# Swapping residues in an antibody Fv against the Rho-binding antiterminator from Shewanella

The target was the Rho-binding antiterminator from Shewanella, possibly one domain of it. Proteins of this family bind the transcription terminator Rho and hold back its activity. The binder was an antibody Fv, a heavy variable domain (H:) paired with a light one (L:). Every structure and every binding outcome below came out of a model; none was measured in a lab.

Target sequence: MKQSEEQNILACEYHDYIEIICLYRYNVTITLTDNRLIQGQFHTTGFTTHQQHKYEVIKGFDDNQHPIEVKLTEIVKIDVNNQNAQFSSVRFDL

Starting Fv: VH: QVQLVESGGGVVQPGRSLRLSCAASGFTFSDYFMHWVRQAPGKGLEWVAVMAARSSVKDYVDSVKGRFTISRDNSKNTLYLQMNRLRAEDTAVYYCARLSFFSSVVSDTLEFGGLDVWGQGTTVTVSS VL: DIQMTQSPSSLSASVGDRVTITCRASQGISNDLGWYQQKPGKAPKRLIYAASNLESGVPSRFSGSGSGTEFTLTISSVQPEDFVTYYCLQGRSLPWTFGGGTKVEIK

Modelled complex:
Amino acid sequence: MKQSEEQNILACEYHDYIEIICLYRYNVTITLTDNRLIQGQFHTTGFTTHQQHKYEVIKGFDDNQHPIEVKLTEIVKIDVNNQNAQFSSVRFDL
Amino acid sequence: QVQLVESGGGVVQPGRSLRLSCAASGFTFSDYFMHWVRQAPGKGLEWVAVMAARSSVKDYVDSVKGRFTISRDNSKNTLYLQMNRLRAEDTAVYYCARLSFFSSVVSDTLEFGGLDVWGQGTTVTVSS
Amino acid sequence: DIQMTQSPSSLSASVGDRVTITCRASQGISNDLGWYQQKPGKAPKRLIYAASNLESGVPSRFSGSGSGTEFTLTISSVQPEDFVTYYCLQGRSLPWTFGGGTKVEIK
Repeated sequence: MKQSEEQNILACEYHDYIEIICLYRYNVTITLTDNRLIQGQFHTTGFTTHQQHKYEVIKGFDDNQHPIEVKLTEIVKIDVNNQNAQFSSVRFDL
Repeated sequence: QVQLVESGGGVVQPGRSLRLSCAASGFTFSDYFMHWVRQAPGKGLEWVAVMAARSSVKDYVDSVKGRFTISRDNSKNTLYLQMNRLRAEDTAVYYCARLSFFSSVVSDTLEFGGLDVWGQGTTVTVSS
Repeated sequence: DIQMTQSPSSLSASVGDRVTITCRASQGISNDLGWYQQKPGKAPKRLIYAASNLESGVPSRFSGSGSGTEFTLTISSVQPEDFVTYYCLQGRSLPWTFGGGTKVEIK
């Protein structure tokens, strides 16, 4: 039986959730700040540069096997689709 | 130039504790997940534990859960393995290793790089 | 847990022989497989990553192939320094698991 709990963000552990989904390669749905949903599996973190600004990202594949990157600052929520995962959902501060 | 150096091994009696250290140099340690791998005398390689790069996220092989604790201090570029309640079957050479990934422009994929840098190992012997 | 069955556990070869070592995964691991060489008394050294990519500085006589559940390391013409032990590693799912190893011995 999976325990579902809303987690309070205590101004810490932001990278915990990011690194958990990468370590265990969970199947996730990420809700972005513009309300888009990204479904996929992420394997590592990294950086991308856009217009001379460096952004921390997670890197992986969407459900169509296309490589994707998601900027950490654009994440509102991560939902984990796997059973028996370390967490089922987390909402990031806006 | 990229280097990992383990220390802290020794000969101890069953039930005792040891702490292994792995000193990293030549790369940005805080960017990499780190692993411990061990090899019992005359045996193959066994994965032991992983520590995430910048968080407290970690995991272990079942045989060491509850007895071993992996940790790191990114300000000192050092990975640790605290080994409590040691058993004879924990006798091994312990290696620390760095996880790498590659983005392949040609294949348009994120590729598993595996353990690209290894230390030379430190020997732990648990015997009466 | 994913079991890696590596075969053969040992083999004998002469210098110049073609050597083939296989690993079979108990479930699909895509190309999340590496090949490692270990000389006696030394740490393992990465040869191949992502099933088929040759590490920089590794001689071109080494090659890797396969995906999914079956993977092969080939040494096209074995040299004296190649008579050592080889391991595969799956990195798809924790706990990570190595194959049992293959000792390549001089005939």

Numbering runs sequentially along each chain, so it won't match the usual antibody schemes. Residues with H: or L: belong to the binder, and those without a prefix belong to the target.

The site combined a helical face with neighbouring strands. The helices offered a greasy patch around Leu23 and Tyr24, edged by the acids Asp16 and Glu19. The strands added His43, Thr44, Phe47, Lys59, Phe61 and Pro67, and Arg25 sat in a loop beside the light chain. In the starting model, CDR-H2 lay along the helix, with H:Val57 against Asp16 and Ile20. CDR-H3 reached the strands through H:Phe101 and H:Leu110. On the light chain, L:Asp32 formed a salt bridge with Arg25 and L:Leu94 rested on Leu23 and Tyr24.

Each candidate below was built from the incumbent, the best design at that point, and compared with it.

## L:p.Leu94His

This candidate put histidine in place of a leucine in CDR-L3, and it came out behind in the prediction. The incumbent stayed as it was.

L:Leu94 had been packed against Leu23 and Tyr24. The model couldn't place the histidine with any confidence, so there are no new contacts to compare. A likely reason is polarity: histidine is a poorer match than leucine for a greasy patch.

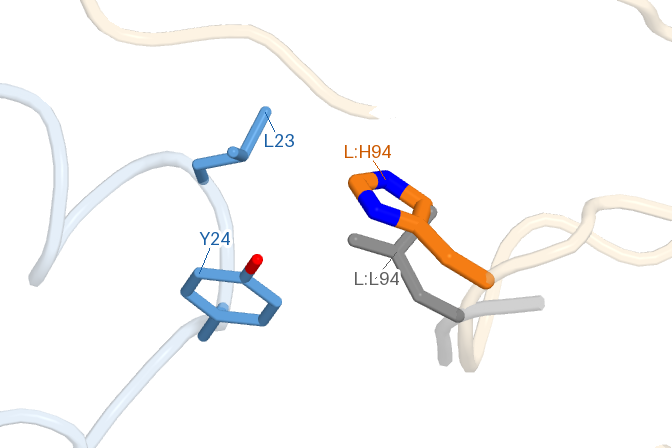
Close-up of L:p.Leu94His, with the old side chain in gray, the new one in orange and the target's Leu23 and Tyr24 in blue. Dashes in these pictures mark polar contacts in a single prediction; the text follows the consensus of the predictions, so the two can differ.

## H:p.Phe112Leu with L:p.Arg92Gln

Two swaps went in together, one in CDR-H3 and one in CDR-L3. The pair was predicted to improve binding by a wide margin, so both were carried forward in a new incumbent.

H:Phe112 had done little more than graze Arg25. The leucine that replaced it packed against His43, Lys59, Gly60 and Phe61. On the light chain, L:Arg92 had sat close to Arg25, two positive charges side by side, whereas L:Gln92 hydrogen-bonded to Gln41. Elsewhere, H:Phe33 gained packing on Cys22, H:Phe101 on Lys59 and H:Leu110 on Pro67, while H:Thr109 lost Phe61 and H:Leu110 lost Thr44.

Relief of the charge clash and the new greasy contact both plausibly helped, but the two swaps were not tested apart, so the credit can't be divided.

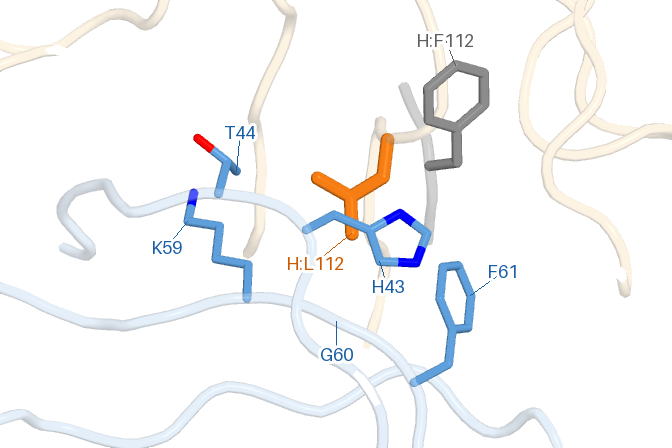
Close-up of H:p.Phe112Leu, with the old binder laid onto the new pose and the target's His43, Thr44, Lys59, Gly60 and Phe61 drawn.

## H:p.Ser103Thr with H:p.Ser104Thr

Here two neighbouring serines in CDR-H3 became threonines, and the candidate ranked lower. Neither swap was kept.

H:Ser103 had hydrogen-bonded to Glu69, and H:Ser104 had no lasting contact with the target. As threonines, residue 103 merely brushed Lys59 and residue 104 came only lightly near Pro67 and Glu69. Threonine keeps serine's hydroxyl but adds a methyl group, and that extra bulk may have cost the bond to Glu69. The pair alone doesn't say which swap did the harm.

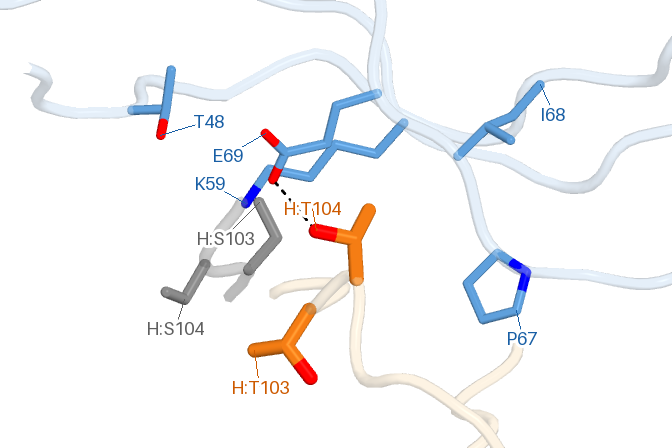
Close-up of H:p.Ser103Thr and H:p.Ser104Thr, with the target's Thr48, Lys59, Pro67, Ile68 and Glu69 drawn.

## H:p.Asp59Ala

Trimming this CDR-H2 aspartate to alanine was predicted to impair binding, and the aspartate was retained.

H:Asp59 had hydrogen-bonded to Tyr24. Alanine has no polar group on its side chain to do that, and it was left skimming Leu23 and Tyr24. The nearby H:Val57 also lost its packing on Leu23. Since this was a single swap, the predicted loss belongs to it, most simply through the missing hydrogen bond.

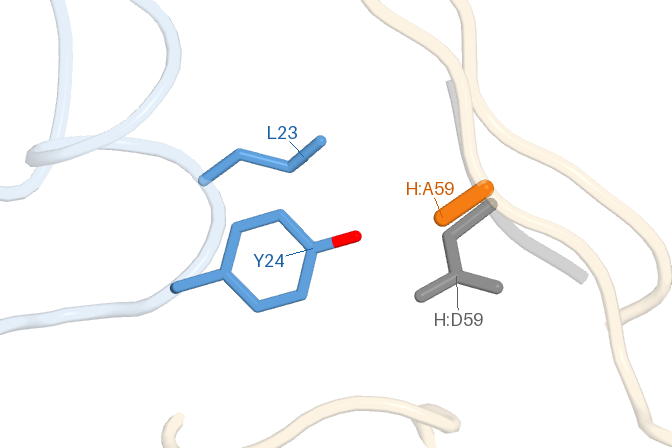
Close-up of H:p.Asp59Ala, with the target's Leu23 and Tyr24 drawn.

## H:p.Val105Leu

This swap lengthened a greasy side chain in CDR-H3. Predicted affinity stayed about level, and the incumbent was left unchanged.

H:Val105 had made no lasting contact with the target, and H:Leu105 gave only a glancing touch to Thr48 and His50. Adding a little greasy bulk where almost nothing was being touched would be expected to change little.

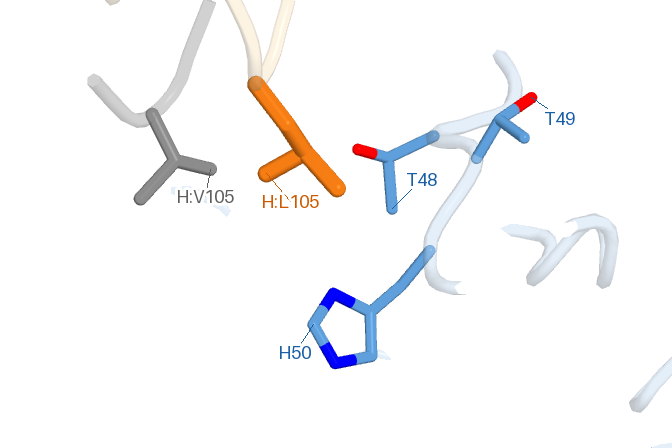
Close-up of H:p.Val105Leu, with the old binder laid onto the new pose and the target's Thr48, Thr49 and His50 drawn.

## H:p.Phe101Tyr with H:p.Ser103Thr

This candidate added a hydroxyl to a CDR-H3 phenylalanine and brought threonine back to position 103. Its predicted affinity fell steeply, and both swaps were dropped.

H:Phe101 had packed on Thr44, Gly46 and Lys59, and H:Ser103 had held its hydrogen bond to Glu69. In the variant, neither new side chain could be positioned reliably. Tyrosine's added polarity may have suited a packed position poorly, but with threonine present as well, the share due to each swap is unknown.

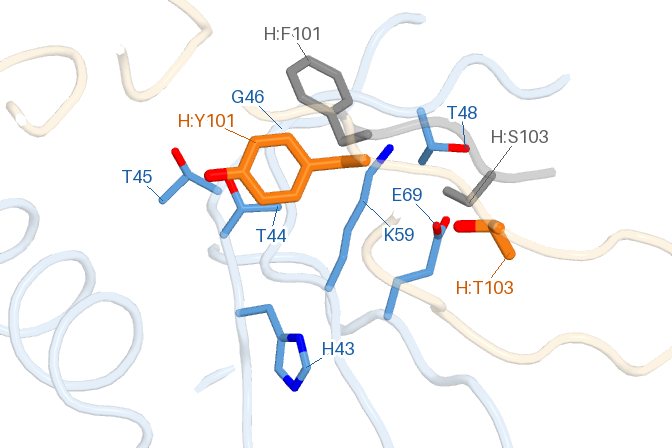
Close-up of H:p.Phe101Tyr and H:p.Ser103Thr, with the variant laid onto the earlier design's pose and the target's His43, Thr44, Thr45, Gly46, Thr48, Lys59 and Glu69 drawn.

## H:p.Asp31Asn with L:p.Leu94Ser

One swap removed a negative charge from CDR-H1, and the other replaced the CDR-L3 leucine with a small polar residue. Together they ranked much lower, and the incumbent kept both original residues.

H:Asp31 had formed a salt bridge with Lys54 while packing on Phe47. Asparagine is close to the same size but uncharged, so it can't maintain that salt bridge. L:Leu94 had covered Leu23 and Tyr24, a job for which serine is small and polar. The model gave no dependable placement for either new residue. Both losses could matter, and this candidate doesn't separate them.

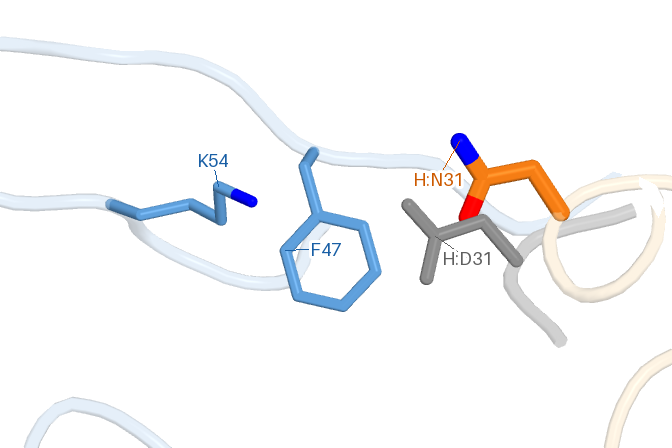
Close-up of H:p.Asp31Asn, with the target's Phe47 and Lys54 drawn.

## H:p.Ser103Thr

Now the threonine at position 103 was tried by itself. It came out far behind in the prediction, and serine stayed.

H:Ser103 had hydrogen-bonded to Glu69, and the model was unsure where the threonine belonged. With no other swap present, the predicted penalty can be assigned to this one, and the extra methyl group is the simplest suspect. The drop was larger than when H:p.Ser104Thr came along, a difference the contacts don't explain.

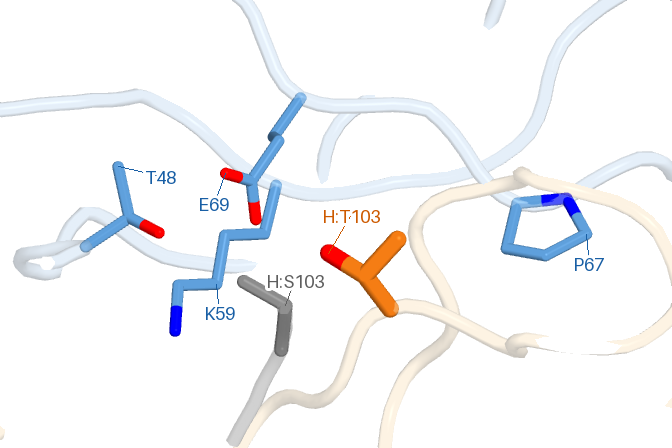
Close-up of H:p.Ser103Thr, with the variant laid onto the earlier design's pose and the target's Thr48, Lys59, Pro67 and Glu69 drawn.

## H:p.Ser100Gln with H:p.Ser103Tyr

Two CDR-H3 serines gave way to larger residues. The candidate was predicted to impair binding severely, and neither swap survived.

H:Ser100 had lightly touched Thr44, and H:Ser103 had bonded to Glu69. Neither replacement kept a lasting contact. The whole binder also shifted, costing H:Asp31 and H:Arg54 their packing on Phe47 and H:Phe33 its packing on Cys22. Bulk in CDR-H3 may have pushed the binder out of place, though which residue was responsible remains open.

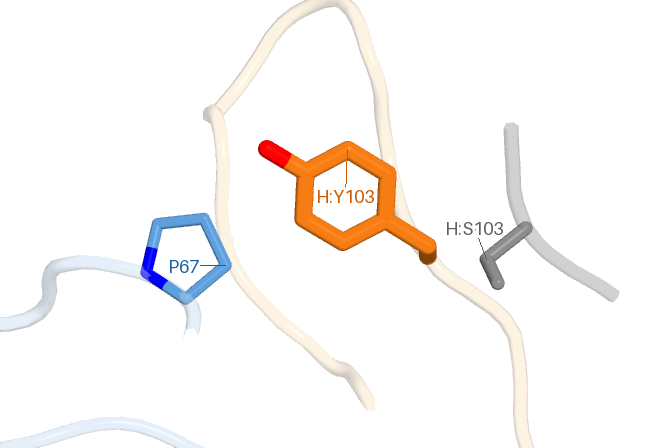
Close-up of H:p.Ser103Tyr, with the old binder laid onto the new pose and the target's Pro67 drawn.

## H:p.Ser55Asn

This single swap put asparagine in place of a CDR-H2 serine. It ranked much higher, and H:Asn55 joined the incumbent.

The local contacts would not have suggested that. H:Ser55 had packed on Asp16 and hydrogen-bonded to Glu19 through both its side chain and its backbone, while H:Asn55 had no steady contact at all. Around it, H:Phe33 gave up Glu19 but gained Thr44 and Thr45, and H:Arg54 exchanged Phe47 for Glu19. The gain may have come through these neighbours, but the contacts don't really account for its size.

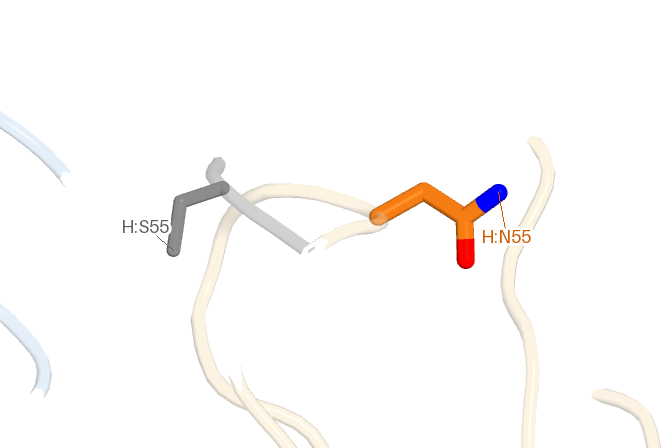
Close-up of H:p.Ser55Asn, with the old binder laid onto the new pose and no target residue near enough to be drawn.

## H:p.Ser103Arg with L:p.Gln92Gly

This candidate placed a long, charged side chain in CDR-H3 and removed a side chain from CDR-L3. Predicted affinity dropped sharply, so the incumbent stood.

In the incumbent, H:Ser103 now touched Lys59 and Glu69 only lightly, and L:Gln92 did the same with Arg25 and Gln41. H:Arg103 found no steady partner, and L:Gly92 just grazed Arg25. The pose moved too, and H:Asp31 lost Phe47 while H:Phe33 lost Thr44 and Thr45. Arginine's size and its like charge near Lys59 may have counted against it, but the glycine could have contributed.

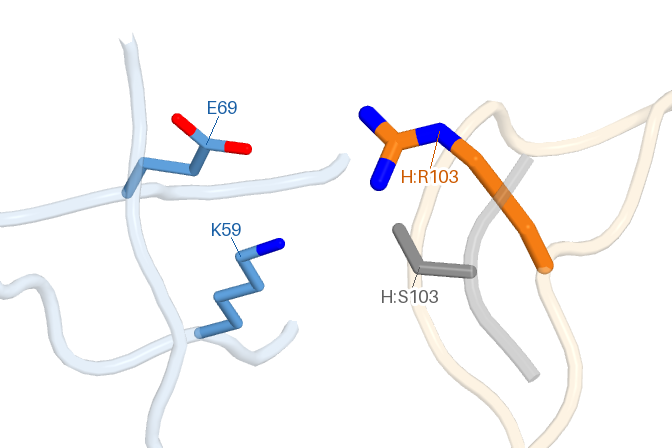
Close-up of H:p.Ser103Arg, with the old binder laid onto the new pose and the target's Lys59 and Glu69 drawn.

## H:p.Leu112Phe with L:p.Gln92Arg

These swaps restored the starting residues at both positions, this time alongside H:Asn55. The candidate came out far behind in the prediction, and leucine and glutamine were kept.

H:Leu112 had packed on His43 and Phe61, whereas the phenylalanine only skimmed Arg25. L:Arg92 touched Arg25 and Gln41 about as lightly as the glutamine had, but it put a positive charge back beside Arg25. The result agreed with the earlier test of the same pair, and again the two effects couldn't be separated.

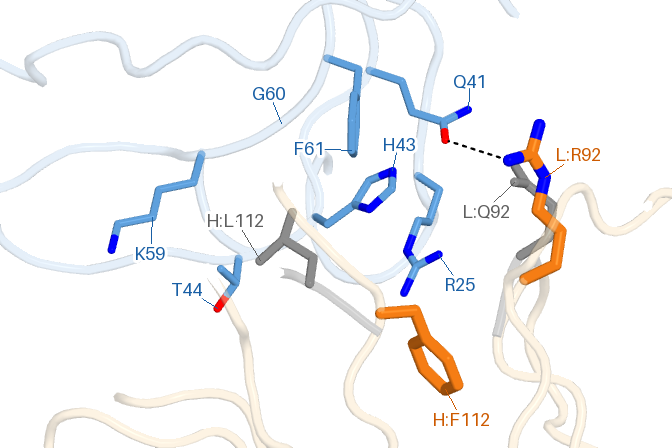
Close-up of H:p.Leu112Phe and L:p.Gln92Arg, with the target's Arg25, Gln41, His43, Thr44, Lys59, Gly60 and Phe61 drawn.

## H:p.Val57His with H:p.Asp108Tyr

One swap fell in CDR-H2 and the other in CDR-H3. The pair ranked far lower, and neither was adopted.

On contacts alone, this is puzzling. H:His57 kept the valine's packing on Asp16, Glu19 and Ile20 and added a hydrogen bond to Asp16. H:Phe102 gained packing on Lys59, Pro67 and Glu69. Against that, H:Ser56 lost its hydrogen bond to Asp16, and residue 108 lacked a steady contact before and after. The contacts don't explain so large a drop.

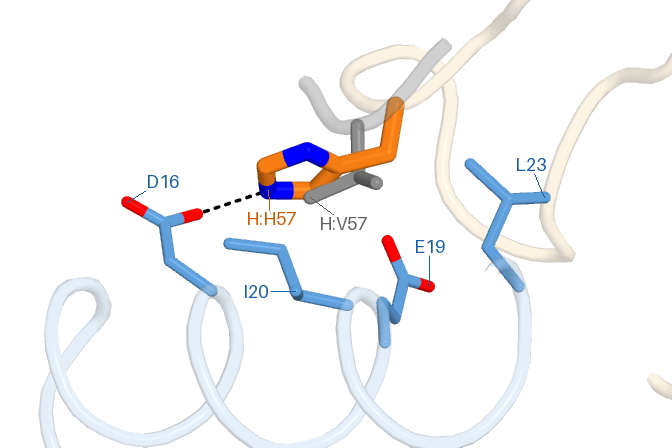
Close-up of H:p.Val57His, with the target's Asp16, Glu19, Ile20 and Leu23 drawn.

## H:p.Ala53His with H:p.Val105His

Here histidine entered both CDR-H2 and CDR-H3. The candidate was predicted to impair binding, and the incumbent was unchanged.

H:Ala53 had made a backbone hydrogen bond to Glu19. H:His53 hydrogen-bonded to Thr44 and Thr45 instead, the same threonines on which H:Phe33 then lost its packing. H:Asp31 also came away from Phe47, and H:His105 lost the valine's light touch on Glu69. The larger side chain at 53 may have displaced H:Phe33, though the double swap leaves that unproven.

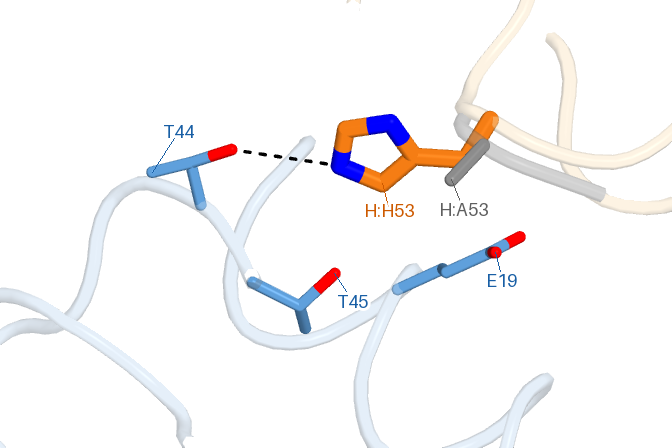
Close-up of H:p.Ala53His, with the target's Glu19, Thr44 and Thr45 drawn.

## L:p.Ser30Ile

This swap made a small polar position in CDR-L1 greasy. It came out behind in the prediction, and serine remained.

L:Ser30 had only brushed Gln65, and the isoleucine had no steady contact. The pose shifted, with H:Phe33 losing Thr44 and Thr45 and H:Asp59 losing its packing on Tyr24. A greasy side chain beside a polar glutamine is a plausible mismatch.

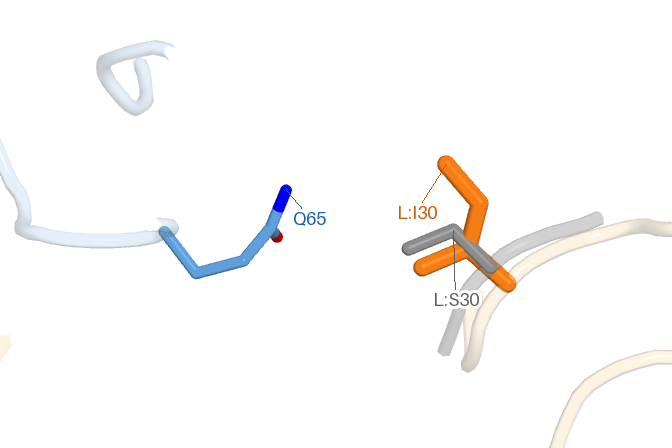
Close-up of L:p.Ser30Ile, with the target's Gln65 drawn.

## The overall best

The best design was the incumbent carrying H:p.Phe112Leu, L:p.Arg92Gln and H:p.Ser55Asn. It ranked far higher than the starting Fv, and its interface was modelled with confidence.

Final design: VH: QVQLVESGGGVVQPGRSLRLSCAASGFTFSDYFMHWVRQAPGKGLEWVAVMAARNSVKDYVDSVKGRFTISRDNSKNTLYLQMNRLRAEDTAVYYCARLSFFSSVVSDTLELGGLDVWGQGTTVTVSS VL: DIQMTQSPSSLSASVGDRVTITCRASQGISNDLGWYQQKPGKAPKRLIYAASNLESGVPSRFSGSGSGTEFTLTISSVQPEDFVTYYCLQGQSLPWTFGGGTKVEIK

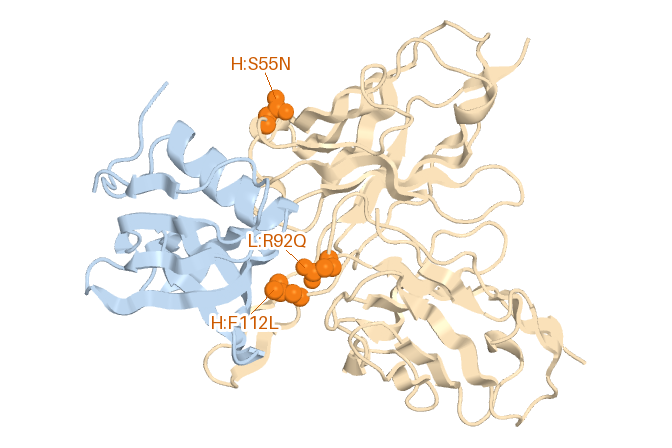
The whole final complex, with the target in pale blue, the binder in pale orange and the side chains that differ from the start shown as orange spheres.

## What this target wants from a binder

The predictions favored a greasy core ringed by well-placed polar and charged groups. At the core, H:Phe33 packed on Cys22, Leu23, Thr44 and Thr45, H:Leu110 covered Lys59 through Phe61 plus Pro67, and L:Leu94 sat on Leu23 and Tyr24. Leucine was preferred to histidine at L:94, while serine there was tried only alongside another swap. H:Phe33 and H:Leu110 were never varied, so their importance is read from contacts alone.

Around the core, H:Asp59 earned its place beside Tyr24. H:Asp31 faced Lys54, and L:Asp32 faced Arg25, which suggests negative charge suited both spots, although the first was tested only in a pair and the second not at all. Leucine at H:112 with an uncharged glutamine at L:92 was favored twice over phenylalanine with arginine, always as a pair.

The clearest warning concerned H:103, where serine outranked every candidate carrying threonine, tyrosine or arginine; threonine alone was enough to cause a large predicted loss. Greasy bulk at L:30 was also disfavored. H:Asn55 was strongly favored for reasons the contacts leave unclear, a reminder that counting local contacts doesn't always predict the ranking.